The target is an immunity protein 35 domain-containing protein from Lysobacter, or possibly one domain of it: MAAIDFEAARHLAQTRIASHAHLGQDEFVLVPEHTRETARGWVFFYNSREFVETGNASAMLAGNGPILVERDGTVIDLPTHCDWEEAIRTP

The starting binder was a nanobody of 117 residues: EVQLVESGGGLVQPGGSLTLSCAASGFTFSTSAMAWYRQAPGKKRELVAYIYLAGGTLYMKSVKGRFTISRDNAKNSVYLQMNSLRAEDTAVYYCAAKEAGSEEVYWGQGTLVTVSS

The two are predicted to dock like this:
């Protein structure tokens, strides 16, 4: 499979975080200033729209592991218990 | 008992630097999101910086490039390095924490930062 570009990777990450959202209170958005490109692909960070737009502490997400989109389009939820750099070093 | 204890506030000249620290106890720090908020006189408390468990950060627009949030899970601590301080940064700074799976937000008592010539 040919490598995907950033816009395709971002779209895949957006789709993944939408599937994590809960009815009625949750809309999750990517936080683009923290997206990291690596040899393996792109690491996307996200939070609730309310937190990003208002800063309301009650809307802050705490268990929101980043999303790795590999260059072949594979989407992986990274763990929350370690730094994202460590998480992507493990095959 | 949950505690968040801020330190490092004080009086500083414009252009100066301060490092704020927040020591946490009484909850699982390593699975908690951490943030700094500030409140200036007559203003609403506002988000300054946020750090994800996995190391990503978010900053308010006016402090980006000047402030850096970091965490040390081994020391149960979160930090705010503040550089190029301006009078508009004068505020009480609060540490906030939220555990994964919880809806409760924990708050510290705050530390005052005054930027004045």
């Amino acid at each position: 499979m040919a490598a995907i570009d950033f816009e395709a990777a971002r779209h895949l990450a957006q789709t993944r975080i939408a599937s994590h959202a809960h009815l009625g209170q949750d809309e999750f958005v990517l936080v683009p200033e923290h997206t990291r490109e690596t040899a393996r692909g792109w690491v996307f960070f996200y939070n609730s729209r309310e937190f990003v737009e208002t800063g309301n502490a009650s809307a802050m997400l705490a268990g929101n592991g980043p999303i790795l989109v590999e260059r072949d389009g594979t989407v992986i939820d990274l763990p929350t218990h370690c730094d994202w750099e460590e998480a992507i070093r493990t095959p | 008992e949950v505690q968040l204890v801020e330190s490092g506030g004080g009086l500083v000249q414009p252009g100066g630097s301060l490092t704020l620290s927040c020591a946490a106890s009484g909850f699982t720090f390593s699975t908690s999101a951490m943030a700094w908020y500030r409140q200036a006189p007559g203003k609403k408390r506002e988000l300054v910086a946020y750090i994800y468990l996995a190391g990503g950060t978010l900053y308010m627009k006016s402090v980006k490039g000047r402030f850096t949030i970091s965490r040390d899970n081994a020391k149960n601590s979160v930090y705010l390095q503040m550089n190029s301080l301006r009078a508009e940064d004068t505020a009480v700074y609060y540490c906030a924490a939220k555990e994964a799976g919880s809806e409760e937000v924990y708050w510290g008592q705050g530390t005052l930062v005054t930027v004045s010539s």

The site on the target included E33, H34 and F45, a stretch from F51 to G63, and a loop carrying T80 and H81. The nanobody, numbered here sequentially rather than by an antibody scheme, met it with its CDR loops and several framework residues. All structures and binding outcomes below were computed predictions, and none was measured. Each design was made from the best one so far, called the parent sequence.

## Design 1: positions 56 and 58

The first replacements, both in CDR2, were G to L at position 56 and L to S at position 58. G56 had grazed target H34 and F45, while L58 had rested on target F51. According to the structural model, the pair increased binding, and this became the parent sequence.

L56 packed against target H34 and F45, and S58 hydrogen-bonded to target E33. Added nonpolar contact and a hydroxyl suited to an acidic neighbor may each have helped.

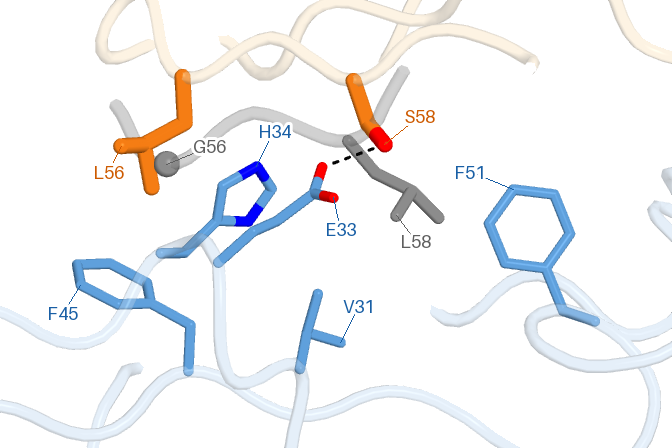
G to L at position 56 and L to S at position 58 near target E33, H34, F45 and F51, with old side chains gray, new ones orange and target residues blue. Here and below, any dashes link polar atoms that lie close in one sampled model; the discussion ignores those that don't recur across predictions.

## Design 2: positions 58 and 100

S to L at position 58 came with A to R at position 100, in CDR3. The serine had bonded to target E33, and the alanine had brushed target A62 and G63. Under these replacements, the predicted interface became weaker, so the parent sequence stood.

L58 lay against target V31 and F51, while R100 touched target G63 and hydrogen-bonded to target T80. Losing the serine's bond may have outweighed those additions.

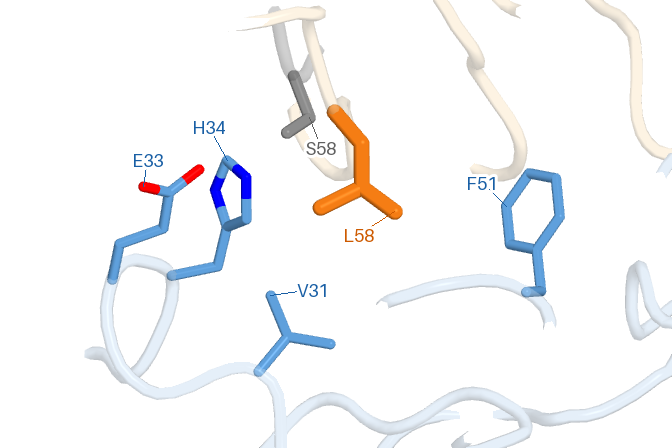
S to L at position 58, near target V31, E33 and F51.

## Design 3: positions 53 and 56

This design combined L to A at position 53 with L to G at position 56. L53 had only skimmed target T80, whereas L56 had covered target H34 and F45. Predicted binding after the change was reduced, and the pair was dropped.

A53 stayed at the margin, G56 scarcely reached target F45, and binder S58 lost its bond to target E33. The missing leucine at 56 seemed the likelier cause.

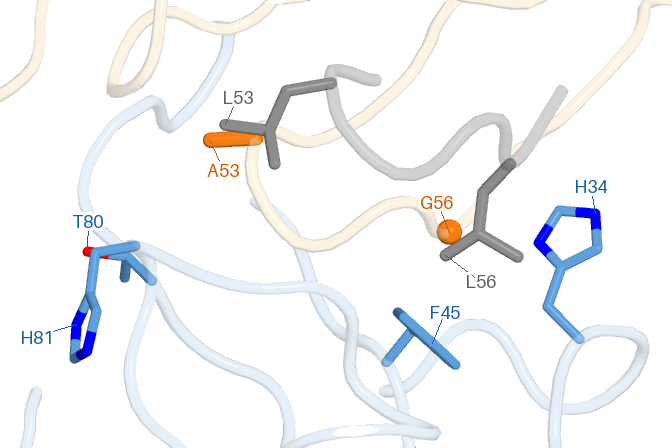
L to A at position 53 and L to G at position 56, with target H34, F45 and T80.

## Design 4: positions 50 and 58

Next came Y to L at position 50 and S to R at position 58. In CDR2, Y50 had sat against target H34, F51 and M60, and the serine had bonded to target E33. Owing to these replacements, the modelled complex weakened greatly, and neither was kept.

The binder could not be placed with confidence, so there were no new contacts to explain the loss.

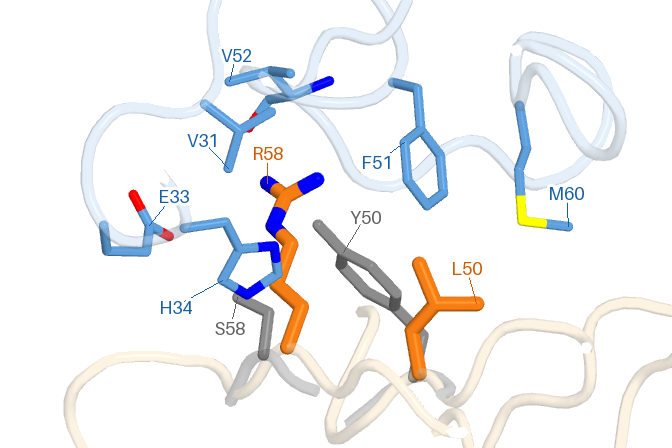
Y to L at position 50 and S to R at position 58, with target E33, H34, F51 and M60.

## Design 5: positions 50 and 98

Here Y to L at position 50 was paired with K to V at position 98. In CDR3, K98 had hydrogen-bonded to the backbone of target S58 and M60 and leaned on target M60 and A62. The variant's predicted interaction lost strength against the parent sequence, which stayed in place.

L50 touched target F51 and M60 but no longer H34. V98 kept the packing, but its side chain cannot form hydrogen bonds. Either loss could have mattered.

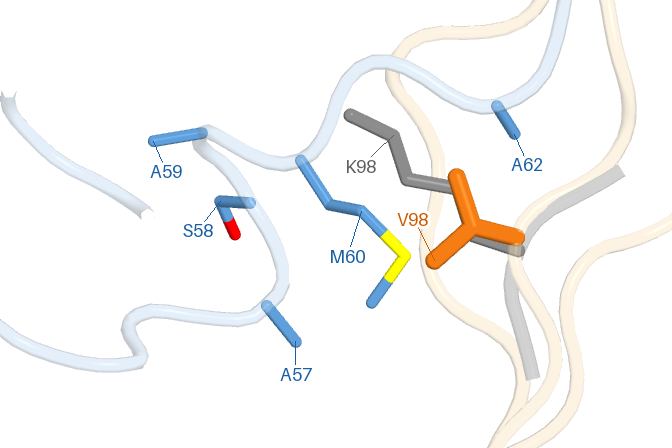
K to V at position 98, beside target S58, M60 and A62.

## Design 6: positions 52 and 100

The replacements were Y to I at position 52 and A to R at position 100. In CDR2, Y52 had touched target M60 and hydrogen-bonded to target N47 and the L61 backbone. A100 had grazed target A62 and G63. With this pair, the binder's predicted affinity rose, and both were carried forward.

I52 made no lasting contact, R100 lay along target G63 and T80, and binder S58 gained a bond to target H34. Arginine's reach may have helped, or the smaller isoleucine may have let CDR2 settle better.

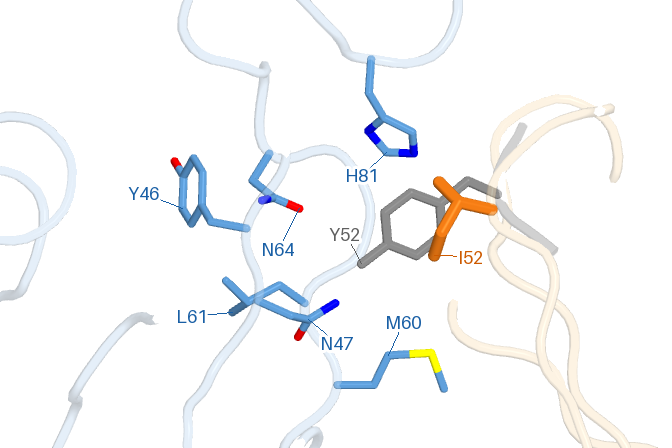
Y to I at position 52, near target N47, M60 and L61.

## Design 7: positions 57 and 105

T to V at position 57 accompanied V to G at position 105. The backbone of T57 had bonded to target H34, and V105, in CDR3, had rested on target A57. According to the structural model, the pair sharply decreased binding, and it was discarded.

V57 kept the backbone bond, but G105 only brushed target S58, and the binder shifted on the target. Removing the valine at 105 plausibly took away a nonpolar support.

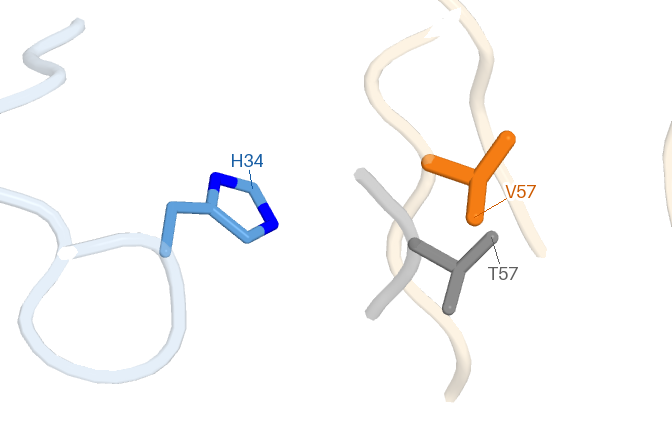
T to V at position 57, beside target H34.

## Design 8: positions 53 and 58

This design made L to G at position 53 and S to L at position 58. L53 had lightly touched target D83 and W84, and the serine had bonded to target E33 and H34. Under these replacements, the computed interface became weaker, leaving the parent sequence in place.

G53 grazed target C82, and L58 pressed on target E33. A hydrocarbon beside a carboxylate was probably a poor exchange for hydrogen bonding, in line with design 2.

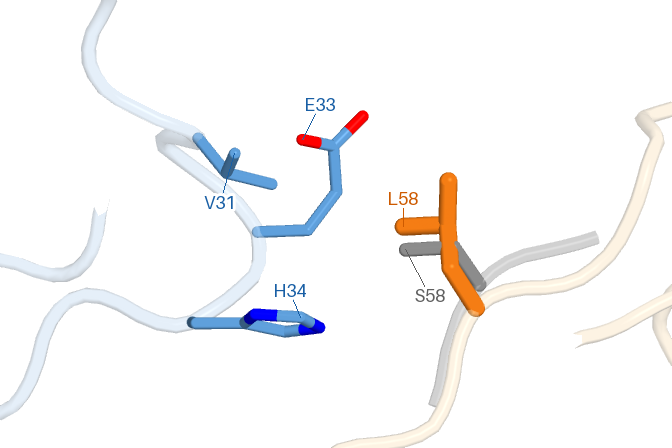
S to L at position 58, with target V31, E33 and H34.

## Design 9: positions 53 and 100

L to F at position 53 was joined by R to N at position 100. L53 had skimmed target D83 and W84, and R100 had lain against target G63 and T80. Predicted binding afterward was about unchanged, and the parent sequence was retained.

F53 reached target T80, while N100 kept contact with target G63. One residue may have made up for what the other gave away.

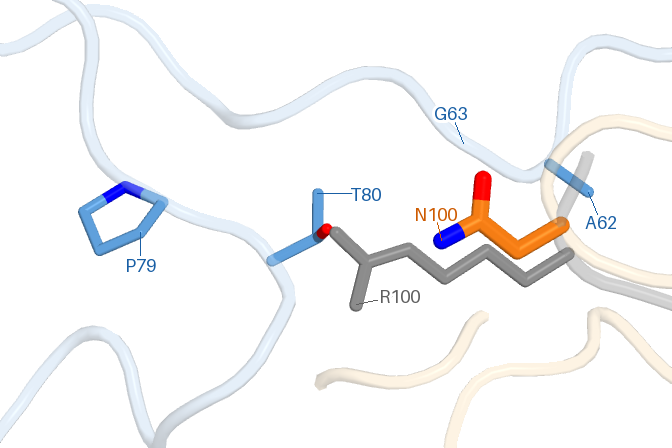
R to N at position 100, near target G63 and T80.

## Design 10: positions 58 and 98

S to G at position 58 came with K to R at position 98. The serine had bonded to target E33 and H34, and the lysine to the backbone of target S58 and M60. Owing to the pair, the modelled complex weakened, and the design was set aside.

R98 reproduced the lysine's contacts, but G58 had no stable partner. That pointed to the lost hydroxyl as the likely cost.

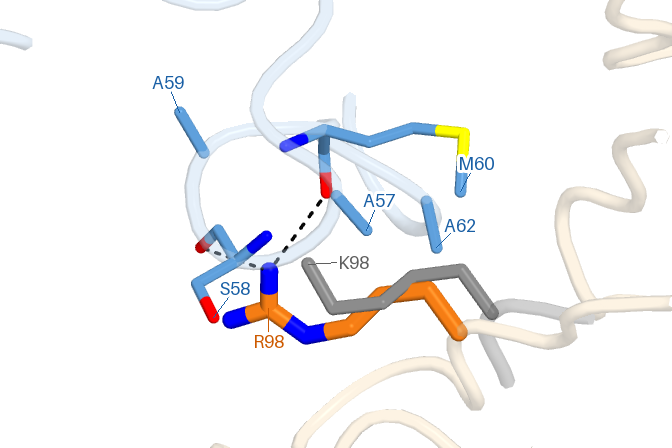
K to R at position 98, with target S58, M60 and A62.

## Design 11: positions 50 and 53

The replacements were Y to R at position 50 and L to Y at position 53. Y50 had packed against target H34 and F51, while L53 had just reached target D83 and W84. The variant's predicted interaction lost a great deal of strength against the parent sequence and was not pursued.

No reliable arrangement of the complex emerged. A charge may be unwelcome where the ring at 50 sat, but no contacts could confirm that.

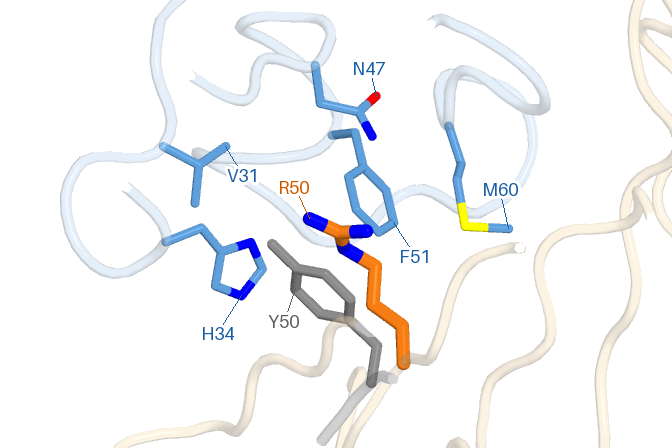
Y to R at position 50, near target H34 and F51.

## Design 12: positions 31 and 57

This design made T to S at position 31, in CDR1, and T to S at position 57. T31 had no consistent contact, and T57 had bonded to target H34 through its backbone. With these replacements, predicted affinity stayed about where it was, and the parent sequence remained.

S31 still lacked a steady partner and S57 kept the bond, suggesting that neither threonine methyl group contributed much.

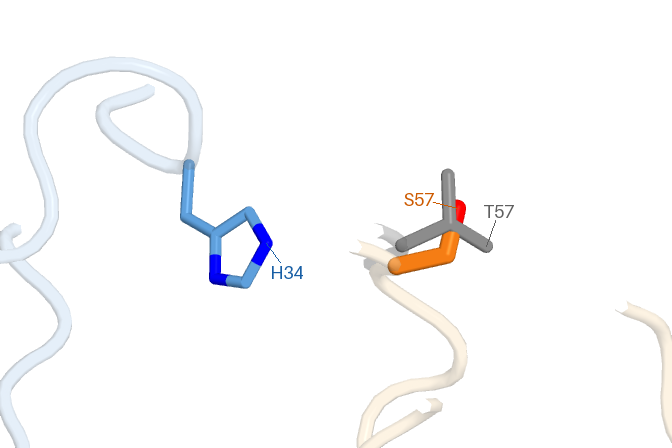
T to S at position 57, beside target H34.

## Design 13: positions 98 and 105

CDR3 received K to W at position 98 and V to W at position 105. K98 had bonded to the backbone of target S58 and M60 and touched target A62, while V105 had met target A57. According to the structural model, the pair greatly decreased binding, so it was dropped.

W98 lay on target M60 and A62. W105 contacted target A57 and M60 and bonded to the A57 backbone, while binder Y37 lost its own bond there. The contacts did not readily explain so large a loss, though the bulky rings may have competed for space.

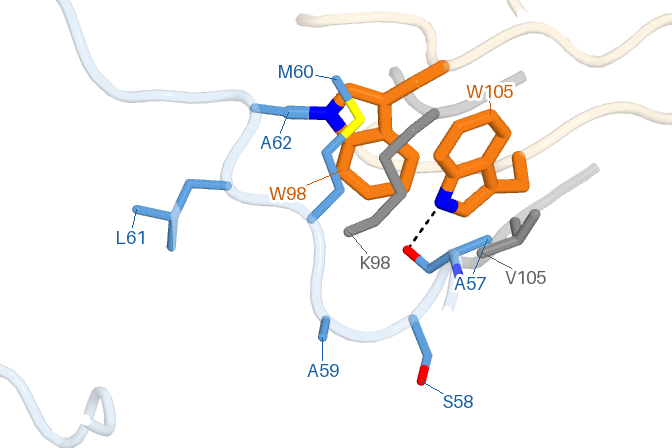
K to W at position 98 and V to W at position 105, with target A57, M60 and A62.

## Design 14: positions 50 and 58

Y to W at position 50 was combined with S to Q at position 58. The tyrosine had rested on target H34 and F51, and the serine had bonded to target E33 and H34. Under these replacements, the predicted interface became far weaker, and neither was adopted.

W50 kept the tyrosine's partners, but Q58 only grazed target V31, E33 and H34. Polarity alone was apparently not enough at 58, and the larger ring at 50 may also have fitted poorly.

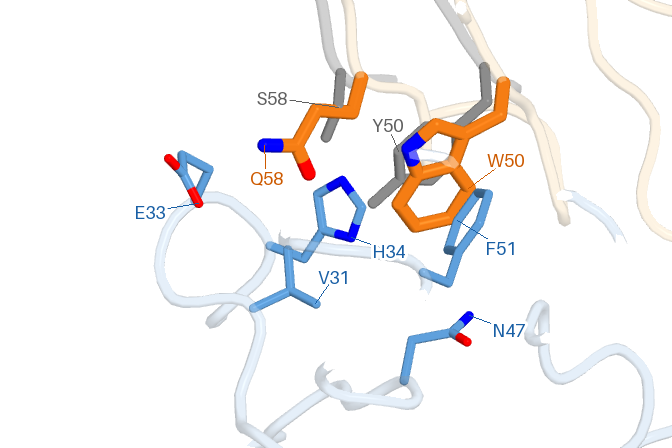
Y to W at position 50 and S to Q at position 58, near target E33, H34 and F51.

## Design 15: positions 56 and 101

L to M at position 56 came with G to W at position 101. L56 had covered target H34 and F45, and G101 had brushed target A62. Computed binding after the change was reduced, so the parent sequence held.

M56 kept the leucine's contacts and added target R36 and W84, while W101 found no regular partner. The contacts left the decline unexplained, although replacing a flexible glycine could have strained CDR3.

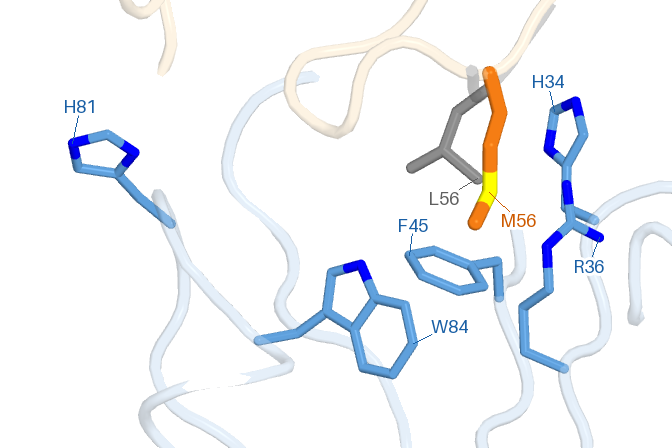
L to M at position 56, among target H34, R36, F45 and W84.

## Design 16: positions 53 and 98

This design paired L to N at position 53 with K to W at position 98. L53 had skimmed target D83 and W84. K98 had bonded to the backbone of target S58 and M60 and touched target A62. Owing to the pair, the modelled complex strengthened, and this became the parent sequence.

N53 barely met target T80, but W98 spread across target F51, A57, M60 and A62 and bonded to the A57 backbone. That broad nonpolar contact probably outweighed the loss of the lysine's bonds and of binder Y37's bond to target A57. Unlike in design 13, position 105 held valine, which may have left room for the ring.

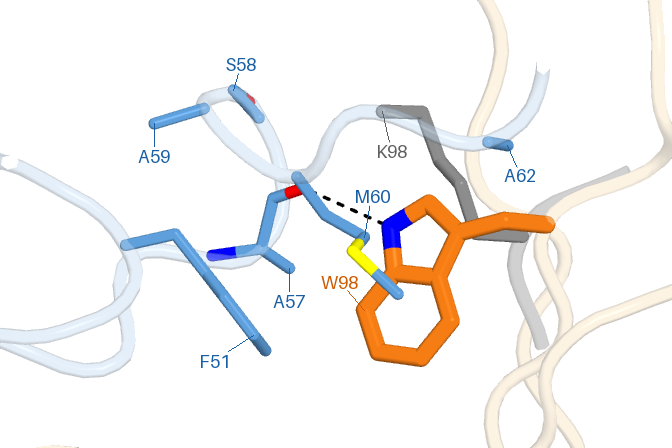
K to W at position 98, with target F51, A57, M60 and A62.

## Design 17: positions 56 and 98

The replacements were L to G at position 56 and W to K at position 98. L56 had contacted target H34 and F45, and W98 had spanned target F51, A57, M60 and A62. The variant's predicted interaction lost much strength against the parent sequence, which was kept.

K98 recovered its backbone partners, but G56 hardly touched target F45, the binder shifted, and its S58 lost the bond to target H34. The large side chains had likely helped hold the nanobody in position.

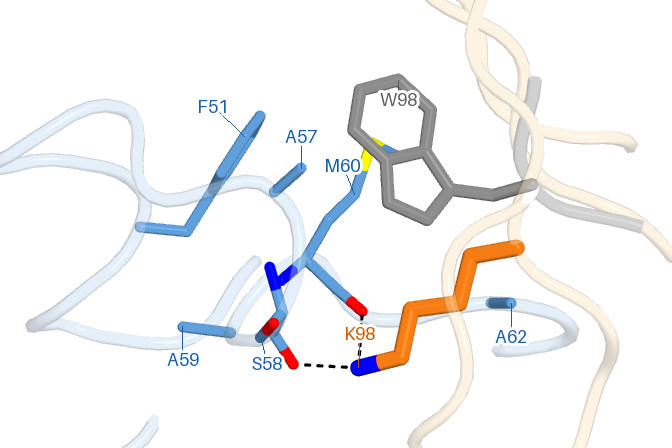
W to K at position 98, near target F51, S58, M60 and A62.

## Design 18: positions 50 and 57

Y to S at position 50 accompanied T to N at position 57. Y50 had sat against target H34 and F51, and the backbone of T57 had bonded to target H34. With these replacements, predicted affinity fell steeply, and the parent sequence stood.

N57 preserved the backbone bond, whereas S50 made no sustained contact. Losing the aromatic ring was the likelier cause, and a new bond from the binder's G55 backbone to target R36 did not make up for the change.

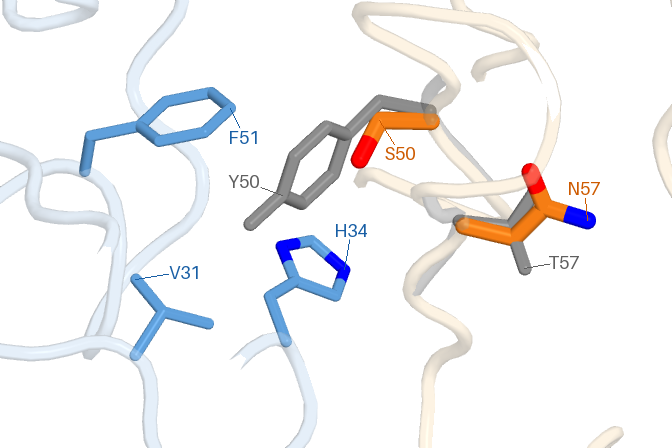
Y to S at position 50 and T to N at position 57, with target V31, H34 and F51.

## What the predictions favored

Design 16 was the best overall, with a confidently modelled interface and far better predicted binding than the start. It carried I52, N53, L56, S58, W98 and R100: EVQLVESGGGLVQPGGSLTLSCAASGFTFSTSAMAWYRQAPGKKRELVAYIINAGLTSYMKSVKGRFTISRDNAKNSVYLQMNSLRAEDTAVYYCAAWERGSEEVYWGQGTLVTVSS

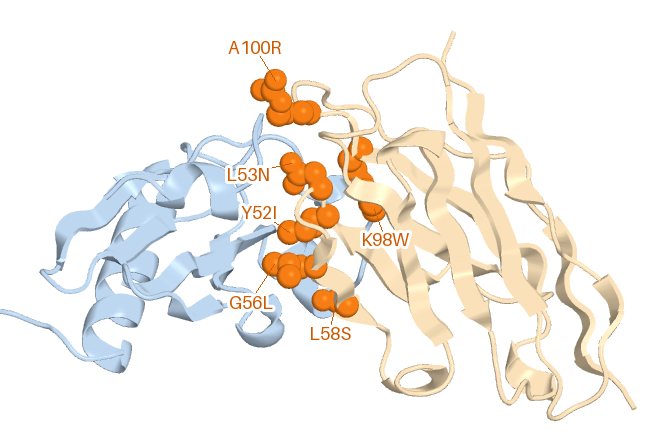
The whole final complex, with the target pale blue, the binder pale orange and side chains that differ from the start as orange spheres.

Because replacements came in pairs, preferences at single positions remain inferences. In CDR2, the predictions favored tyrosine at 50 against target H34 and F51, leucine at 56 over target H34 and F45, and a small hydroxyl side chain at 58 for target E33 and H34. Position 57 bonded through its backbone whichever residue was tried, and position 53 was mostly peripheral.

In CDR3, they favored tryptophan at 98 on the nonpolar patch of target F51, A57, M60 and A62, alongside a modest valine at 105. R100 reached target T80 and H81, though the case for it was weaker. Framework residues Y37, L47 and W107, which were never varied, completed the contact around target F51, G55 and A57.

The predictions went against every design that replaced binder Y50, L56 or S58 once present, and against those with glycine or tryptophan at 105. They favored keeping those CDR2 side chains and placing a large ring at 98 without a second one at 105.